Designing a minibinder against a Bacillota NETI motif-containing protein

A loop tryptophan marks this site on the target, a NETI motif-containing protein from Bacillota. It sits near a proline and a phenylalanine from a strand, with charged residues to either side. The binder is a 94-residue helical protein. Every structure and binding effect described here is calculated, and none is measured.

Target sequence: MKKKQRFEVKDDETIDECLQRMQQLGYQPIKRMEKPVFTEVKGKDPVWKKQQIMFEGILIESQQEKS

Starting binder sequence: SEDDEEIYRRTLRRLDYIVRRYRDDPWKILNAMLRLLMRVLRNPGASKRTLRRIIKRFRKVLRRLRKENDDEELQEVIEESERFLRRILRRLAQ

Co-folded model of the target and the binder:
Amino acid sequence: MKKKQRFEVKDDETIDECLQRMQQLGYQPIKRMEKPVFTEVKGKDPVWKKQQIMFEGILIESQQEKS
Amino acid sequence: SEDDEEIYRRTLRRLDYIVRRYRDDPWKILNAMLRLLMRVLRNPGASKRTLRRIIKRFRKVLRRLRKENDDEELQEVIEESERFLRRILRRLAQ
């Protein structure tokens, strides 16, 4: 298991649900990032989609199933 | 035009501020740059020439971010940003 891992908030998931998913995998959030998403819309003004929220998580030693 | 050069100078001042203010967070630099770009593209006082000048400066910042950061996901988003800017430049050349 990676000590640090990134998790994107899915389209069908809330921020809280993403954090719960991280916790279930043994990760604690240490950093929140926002990833810009670019869109192409012909014949219209550019549409900025929502920024993709991501969390960086660190694996907690007590939740690692080794030793 | 009347406000064209001032739009350029103001945009560059804002870009410099963004780079300094968020120097430790390249994701914030990218997001702030994108917001600034969208505002300038919607400004009716900005000529195509000025927009091209601004975009070239944005590309310079993107190249610097690419060199200074090892983050693979950030590198992918920078490449997407560069492709987006190239597309805008091609449209402005017509």

At the outset, the binder's second helix lays Trp27, Leu34 and Met38 along a target surface running from Met33 to Trp48. Its fourth helix covers target Phe38 and reaches charged residues at both ends of the site. Each design is compared with the parent sequence, the best found up to that point. Residues belong to the binder unless assigned to the target.

The first design is Asn31Ser + Val77Ala. Asn31, in the second helix, hydrogen-bonds to target Gln51 and the backbone of target Glu34, while Val77, in the fourth, rests on target Lys35 and Pro36. Predicted affinity rises, and both changes are kept. Ser31 only grazes the old partners, Ala77 stays on target Pro36, and Arg35 gains a salt bridge to target Glu34, though some packing elsewhere is lost. Smaller side chains may let the helices settle differently.

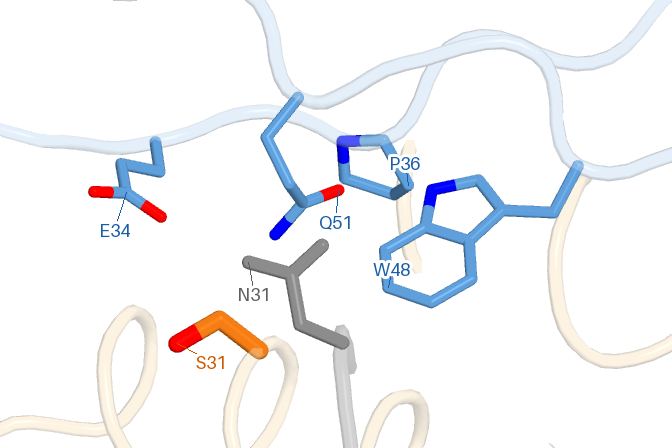
Asn31Ser near target Glu34, Pro36, Trp48 and Gln51, with the old side chain gray, the new one orange and target residues blue. Dashes in these pictures mark polar contacts in a single prediction; a bond that most other predictions lack is treated as absent in the text.

Ser81Asp + Arg91Tyr alters the fourth helix, where Ser81 brushes target Pro36 and Phe38, and Arg91 forms a salt bridge with target Asp45. The calculation strongly disfavors it and finds no reliable pose. Placing a charge against nonpolar rings and losing the bridge could each contribute.

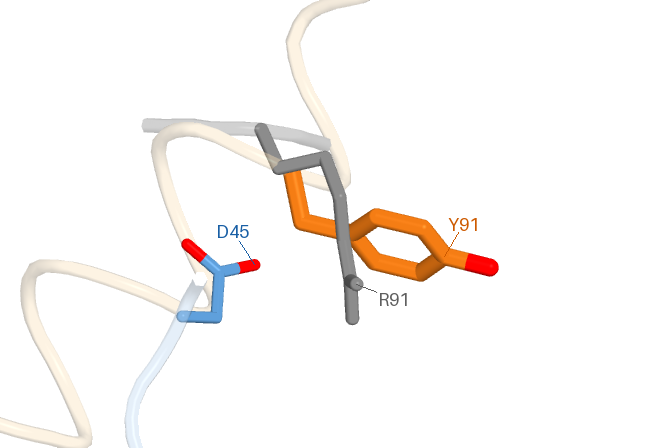
Arg91Tyr beside target Asp45, overlaid on the parent's pose.

In Asp25Tyr + Ser31Trp, the loop residue Asp25 starts in faint contact with target Lys31, as Ser31 does with target Glu34 and Gln51. Predicted affinity falls. The binder's placement is uncertain, but an indole may be too large for position 31.

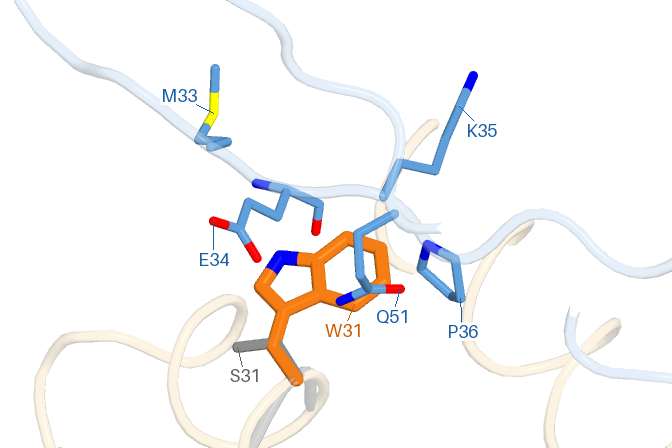
Ser31Trp overlaid on the parent's pose, with target Met33, Glu34, Lys35, Pro36 and Gln51.

Trp27Phe + Arg91Glu replaces the indole lying across target Met33, Glu34, Lys35 and Met54, along with the arginine paired to target Asp45. This design is inferior by the score and has no dependable pose. Phenylalanine offers less surface, and glutamate would be expected to repel the aspartate.

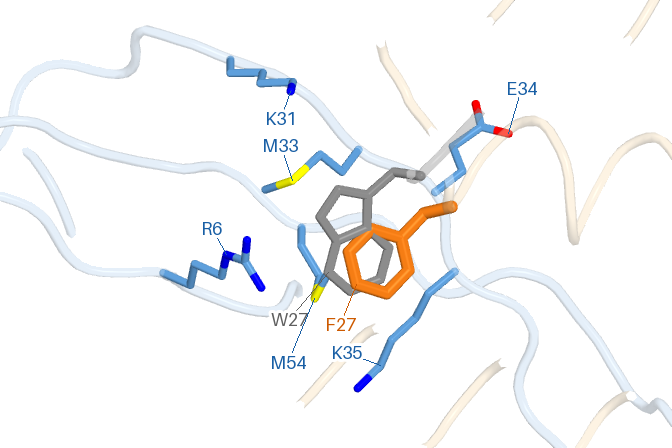
Trp27Phe among target Arg6, Lys31, Met33, Glu34, Lys35 and Met54.

Ser81Arg + Arg91Lys returns to the serine beside target Pro36 and Phe38 and the bridge to target Asp45. The pair is predicted to impair binding severely, and no convincing complex emerges. Since lysine keeps the positive charge, suspicion falls more on the long, charged Arg81, though it is not tested alone.

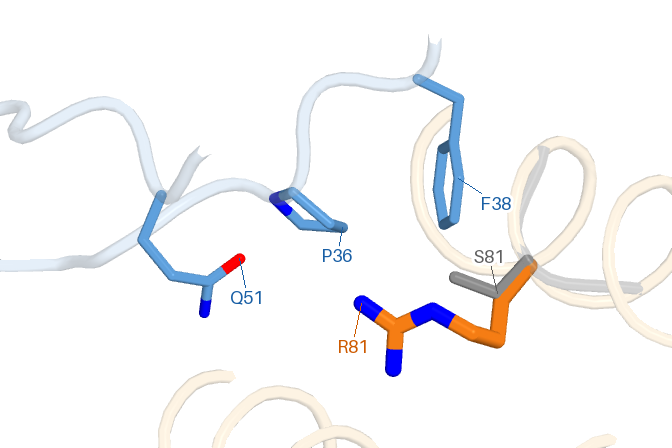
Ser81Arg overlaid on the parent's pose, with target Pro36, Phe38 and Gln51.

Phe84Trp + Arg91His changes a fourth-helix ring that packs against target Phe38 and Pro46, and again the partner of target Asp45. Predicted affinity is essentially unchanged, so the parent stays. Trp84 still meets target Phe38, while His91 makes no lasting contact. The bridge appears dispensable here, unless the larger ring offsets its loss.

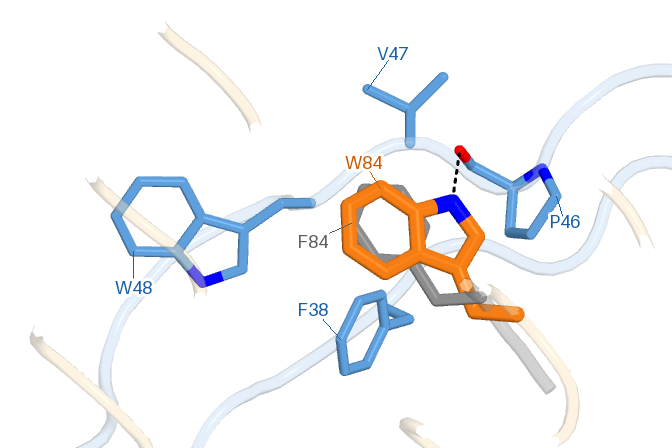
Phe84Trp with target Phe38, Pro46, Val47 and Trp48.

Asp25Gly + Ser31Leu removes side chains that lightly touch target Lys31 and target Glu34 and Gln51, respectively. Predicted affinity falls steeply, with no trustworthy pose. Leucine may crowd position 31, as suspected for tryptophan, and glycine may loosen the loop.

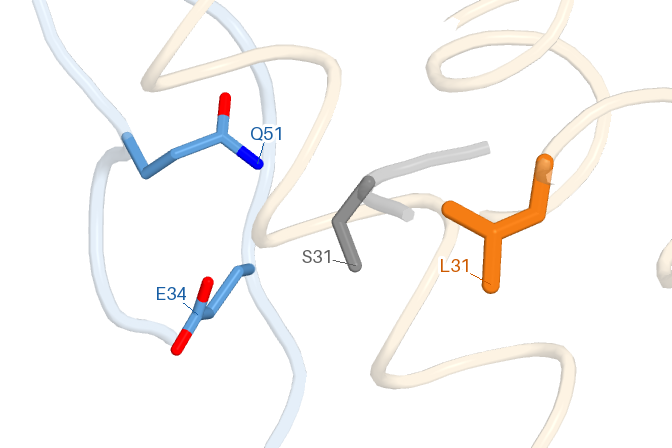
Ser31Leu overlaid on the parent's pose, near target Glu34 and Gln51.

Val40Thr + Arg83Tyr involves residues of the second and fourth helices, neither in steady contact with the target. The calculation favors this design, and it becomes the parent sequence. Thr40 remains off the interface, but Tyr83 packs on target Pro46. Aromatic rings sit well against proline, which plausibly explains the gain, although an indirect effect of Thr40 cannot be excluded.

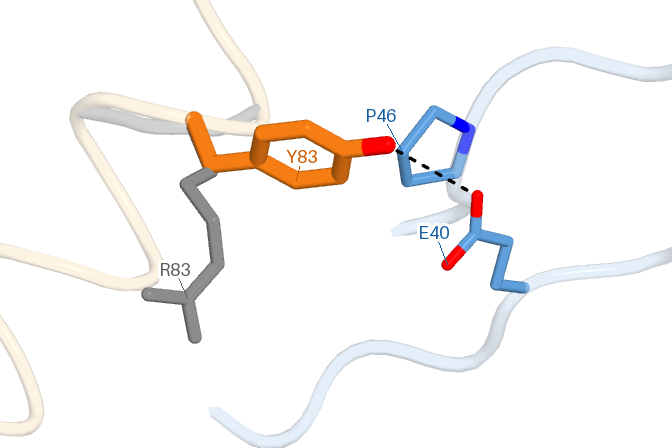
Arg83Tyr with target Glu40 and Pro46.

Next comes Glu73Asn + Ile88Glu, both in the fourth helix. Glu73 bridges to target Arg6 but also lies near the like charge of target Glu8, and Ile88 has no stable target contact. The result is far inferior by the score, and the pose is unresolved. Besides removing the bridge, the changes could weaken the helix or its packing within the binder.

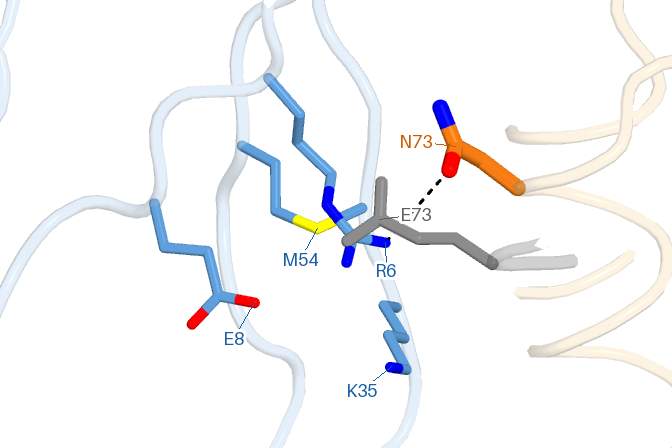
Glu73Asn with target Arg6, Glu8, Lys35 and Met54.

Asp71Glu + Arg91Glu lengthens a loop acid paired with target Arg6 and reverses the charge facing target Asp45. Predicted affinity drops sharply. Glu71 retains its bridge, and Ser31 and Arg35 pick up contacts with target Gln51, but Glu91 now sits close to target Asp45. That repulsion is the likeliest cost, consistent with the earlier design carrying Glu91.

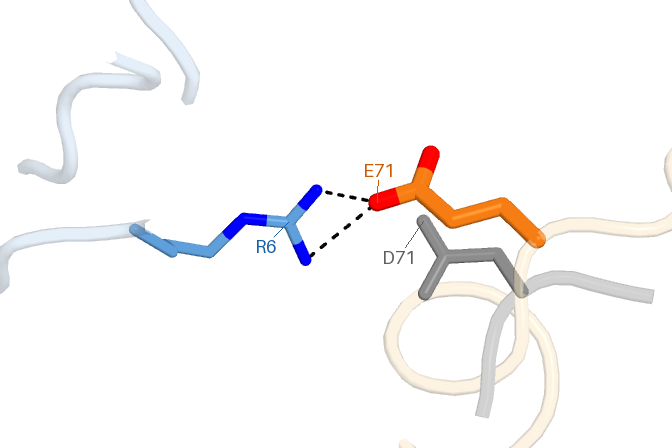
Asp71Glu beside target Arg6.

Glu73Arg + Ser81Phe replaces the acid near target Arg6 and Glu8 and the serine skimming target Pro36 and Phe38. It is heavily disfavored by the calculation, which cannot place the binder with confidence. Arg73 would face another arginine. Acidic, basic and aromatic replacements for Ser81 have all appeared in poor designs, suggesting limited room there.

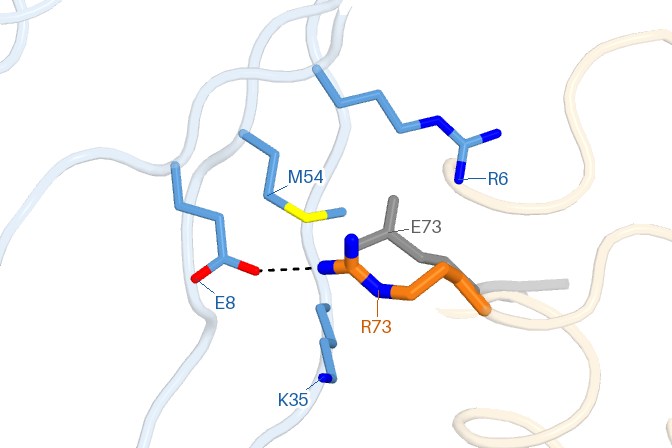
Glu73Arg with target Arg6, Glu8, Lys35 and Met54.

Trp27Leu + Ser31Gly trims the ring spanning target Met33, Glu34, Lys35 and Met54, and the serine near target Glu34 and Gln51. The changes are predicted to impair binding greatly. Leu27 holds on to target Lys35 alone, and Gly31 scarcely reaches target Gln51, although Leu34 gains contact with target Trp48. Lost indole coverage probably matters, and glycine may also destabilize the helix.

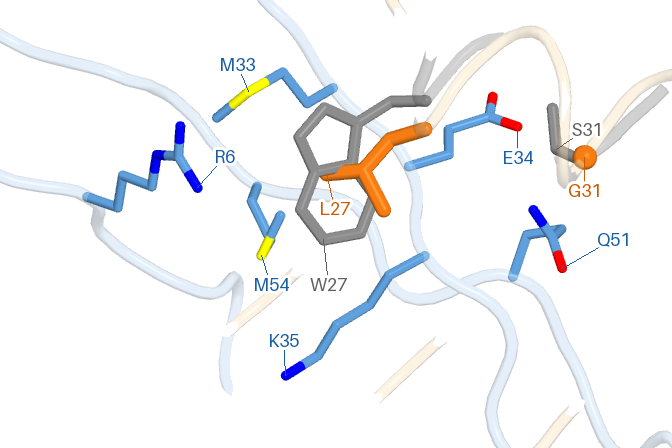
Trp27Leu + Ser31Gly with target Arg6, Met33, Glu34, Lys35, Gln51 and Met54.

In Glu73Leu + Phe84Ile, the outgoing glutamate pairs with target Arg6, and the outgoing ring now touches target Phe38, Pro46, Val47 and Trp48. A large fall in predicted affinity follows, without a credible pose. Isoleucine may be unable to cover this patch as an aromatic ring does, though Leu73 could share the blame.

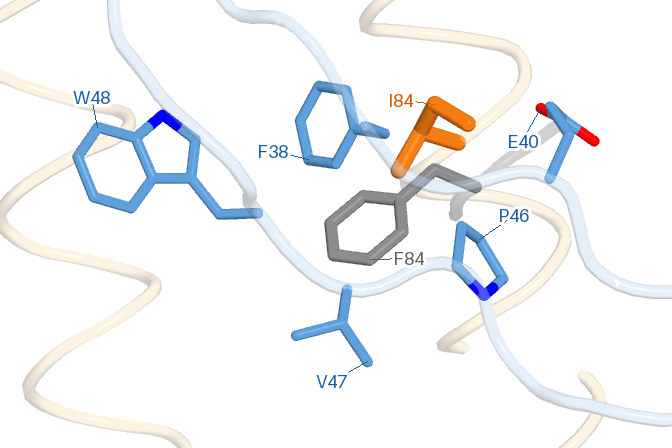
Phe84Ile with target Phe38, Glu40, Pro46, Val47 and Trp48.

Asp25Leu + Ile88Val changes one residue at the fringe of target Lys31 and another with no persistent target contact. The design is much inferior by the score and lacks a reliable pose. Interface contacts do not explain this, so these residues may help maintain the binder's own shape.

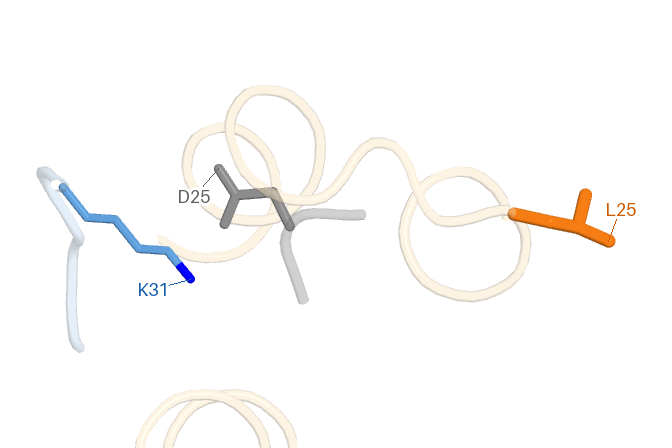
Asp25Leu overlaid on the parent's pose, near target Lys31.

Glu73Ala + Arg87Glu removes the partner of target Arg6 and a fourth-helix arginine that bridges to target Asp45 and leans on target Pro46. The calculation disfavors it by a wide margin, leaving the binding mode uncertain. Both bridges would be lost, and an acid would again face target Asp45.

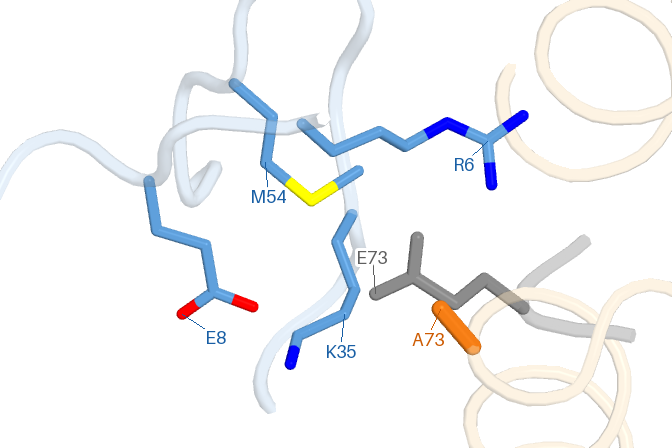
Glu73Ala with target Arg6, Glu8, Lys35 and Met54.

Leu34Ile + Glu80Asp makes conservative swaps in the second helix against target Pro36 and in the fourth against target Phe38. These are predicted to improve binding, and both pass into the parent sequence. Each keeps its packing partner, though Asp80 lies near the like charge of target Glu40 and Ala77 leaves target Pro36. Meanwhile Asp25 bridges to target Lys31, Ser31 makes a backbone hydrogen bond with target Gln51, and Arg35 packs on that glutamine. A subtle shift in fit may be responsible, but the Gln51 contacts also arose in a poor design.

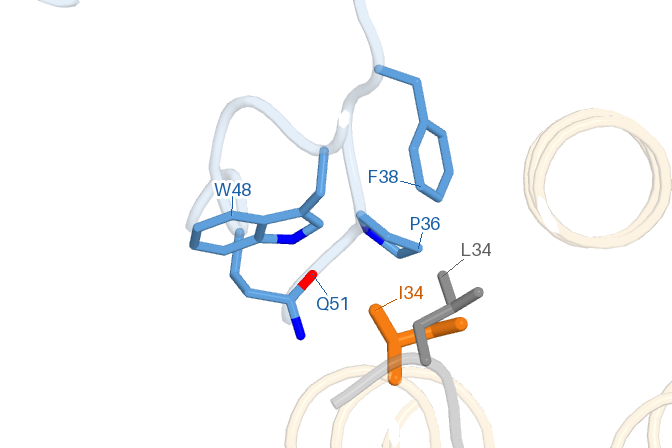
Leu34Ile with target Pro36, Phe38, Trp48 and Gln51.

Met33Ile + Glu73Met changes a second-helix methionine with no steady target contact and the glutamate that now bridges to target Arg6 and Lys35, near target Glu8. Predicted affinity holds about level, and the parent is retained. Ile33 stays off the interface, while Met73 packs against target Arg6 and Met54. Packing and relief from repulsion may offset the lost bridges, so missing charge alone is unlikely to explain the earlier results at position 73.

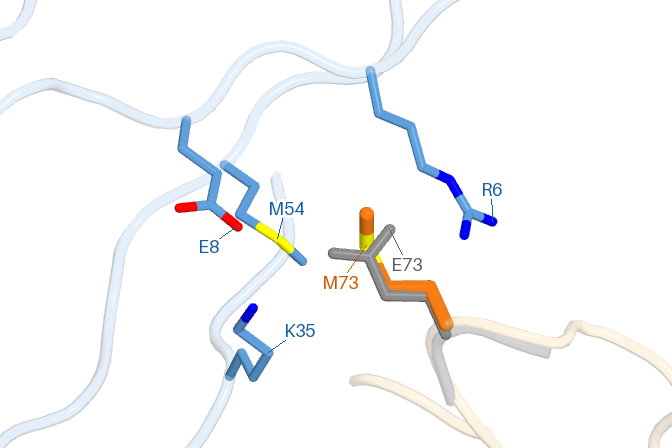
Glu73Met with target Arg6, Glu8, Lys35 and Met54.

Asp80Tyr + Arg91His replaces the acid beside target Phe38 and Glu40 and the arginine paired with target Asp45. Predicted affinity falls a long way. Yet Tyr80 packs on both its neighbors and hydrogen-bonds to target Glu40, and Ile34 reaches target Trp48, while His91 hardly meets target Asp45. Because His91 was tolerated alongside Trp84, Tyr80 is suspect, but its contacts reveal no clear fault.

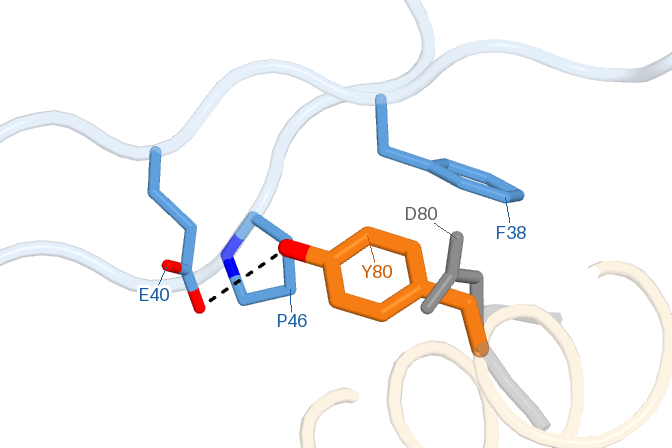
Asp80Tyr with target Phe38, Glu40 and Pro46.

Arg35Lys + Arg87Tyr replaces a second-helix arginine that bridges to target Glu34 and rests on target Gln51, and the arginine that lies over target Asp45 and Pro46, bridging to the aspartate. The design is inferior by the score. Lys35 preserves both interactions, whereas Tyr87 keeps the packing without the bridge, making that lost charge pair the more probable cause.

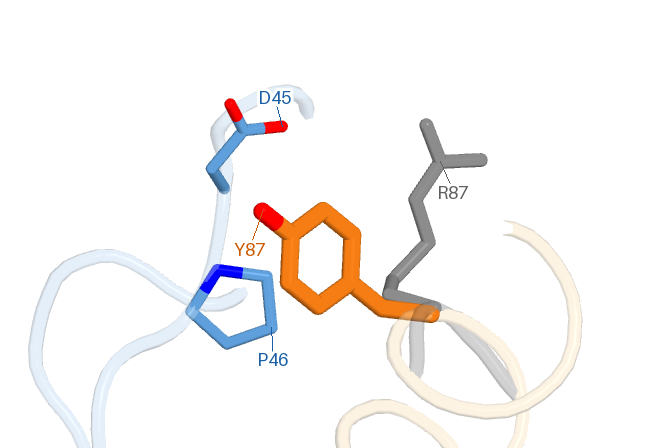
Arg87Tyr with target Asp45 and Pro46.

The best design overall therefore carries Asn31Ser + Leu34Ile + Val40Thr + Val77Ala + Glu80Asp + Arg83Tyr. It is far superior to the starting binder by the score, and its interface is predicted with confidence.

Final binder sequence: SEDDEEIYRRTLRRLDYIVRRYRDDPWKILSAMIRLLMRTLRNPGASKRTLRRIIKRFRKVLRRLRKENDDEELQEAIEDSEYFLRRILRRLAQ

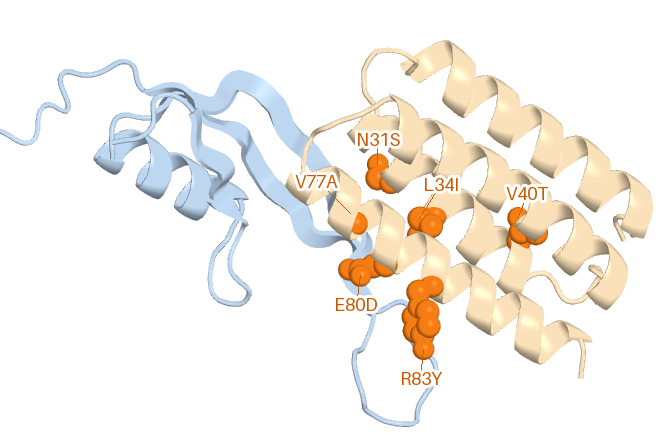
The final complex, with the target pale blue, the binder pale orange and side chains that differ from the start as orange spheres.

The predictions favor broad rings on this target's nonpolar surfaces, though each preference is inferred from paired changes. Trp27 suits the patch around target Met33, Lys35 and Met54. An aromatic at 84 covers target Phe38, Pro46 and Val47, and Tyr83 adds to the packing on that proline. In the model, Leu30 and Ile34 cover target Pro36, and Met38 meets target Trp48. Between these larger groups, the calculation prefers compact residues: serine at 31 and 81, alanine at 77 and aspartate at 80.

At the edges, the predictions favor complementary charge: Asp25 toward target Lys31, Arg35 toward target Glu34, Asp71 toward target Arg6, and Arg87 and, less strictly, Arg91 toward target Asp45. Position 73 accepts glutamate or, in the one pairing tried, methionine. The calculations argue against acids facing target Asp45, smaller side chains at 27, a nonaromatic residue at 84, bulk or glycine at 31, and bulk or charge at 81. Ile88 is also best retained, since both designs that replace it are strongly disfavored even though it makes no steady contact with the target.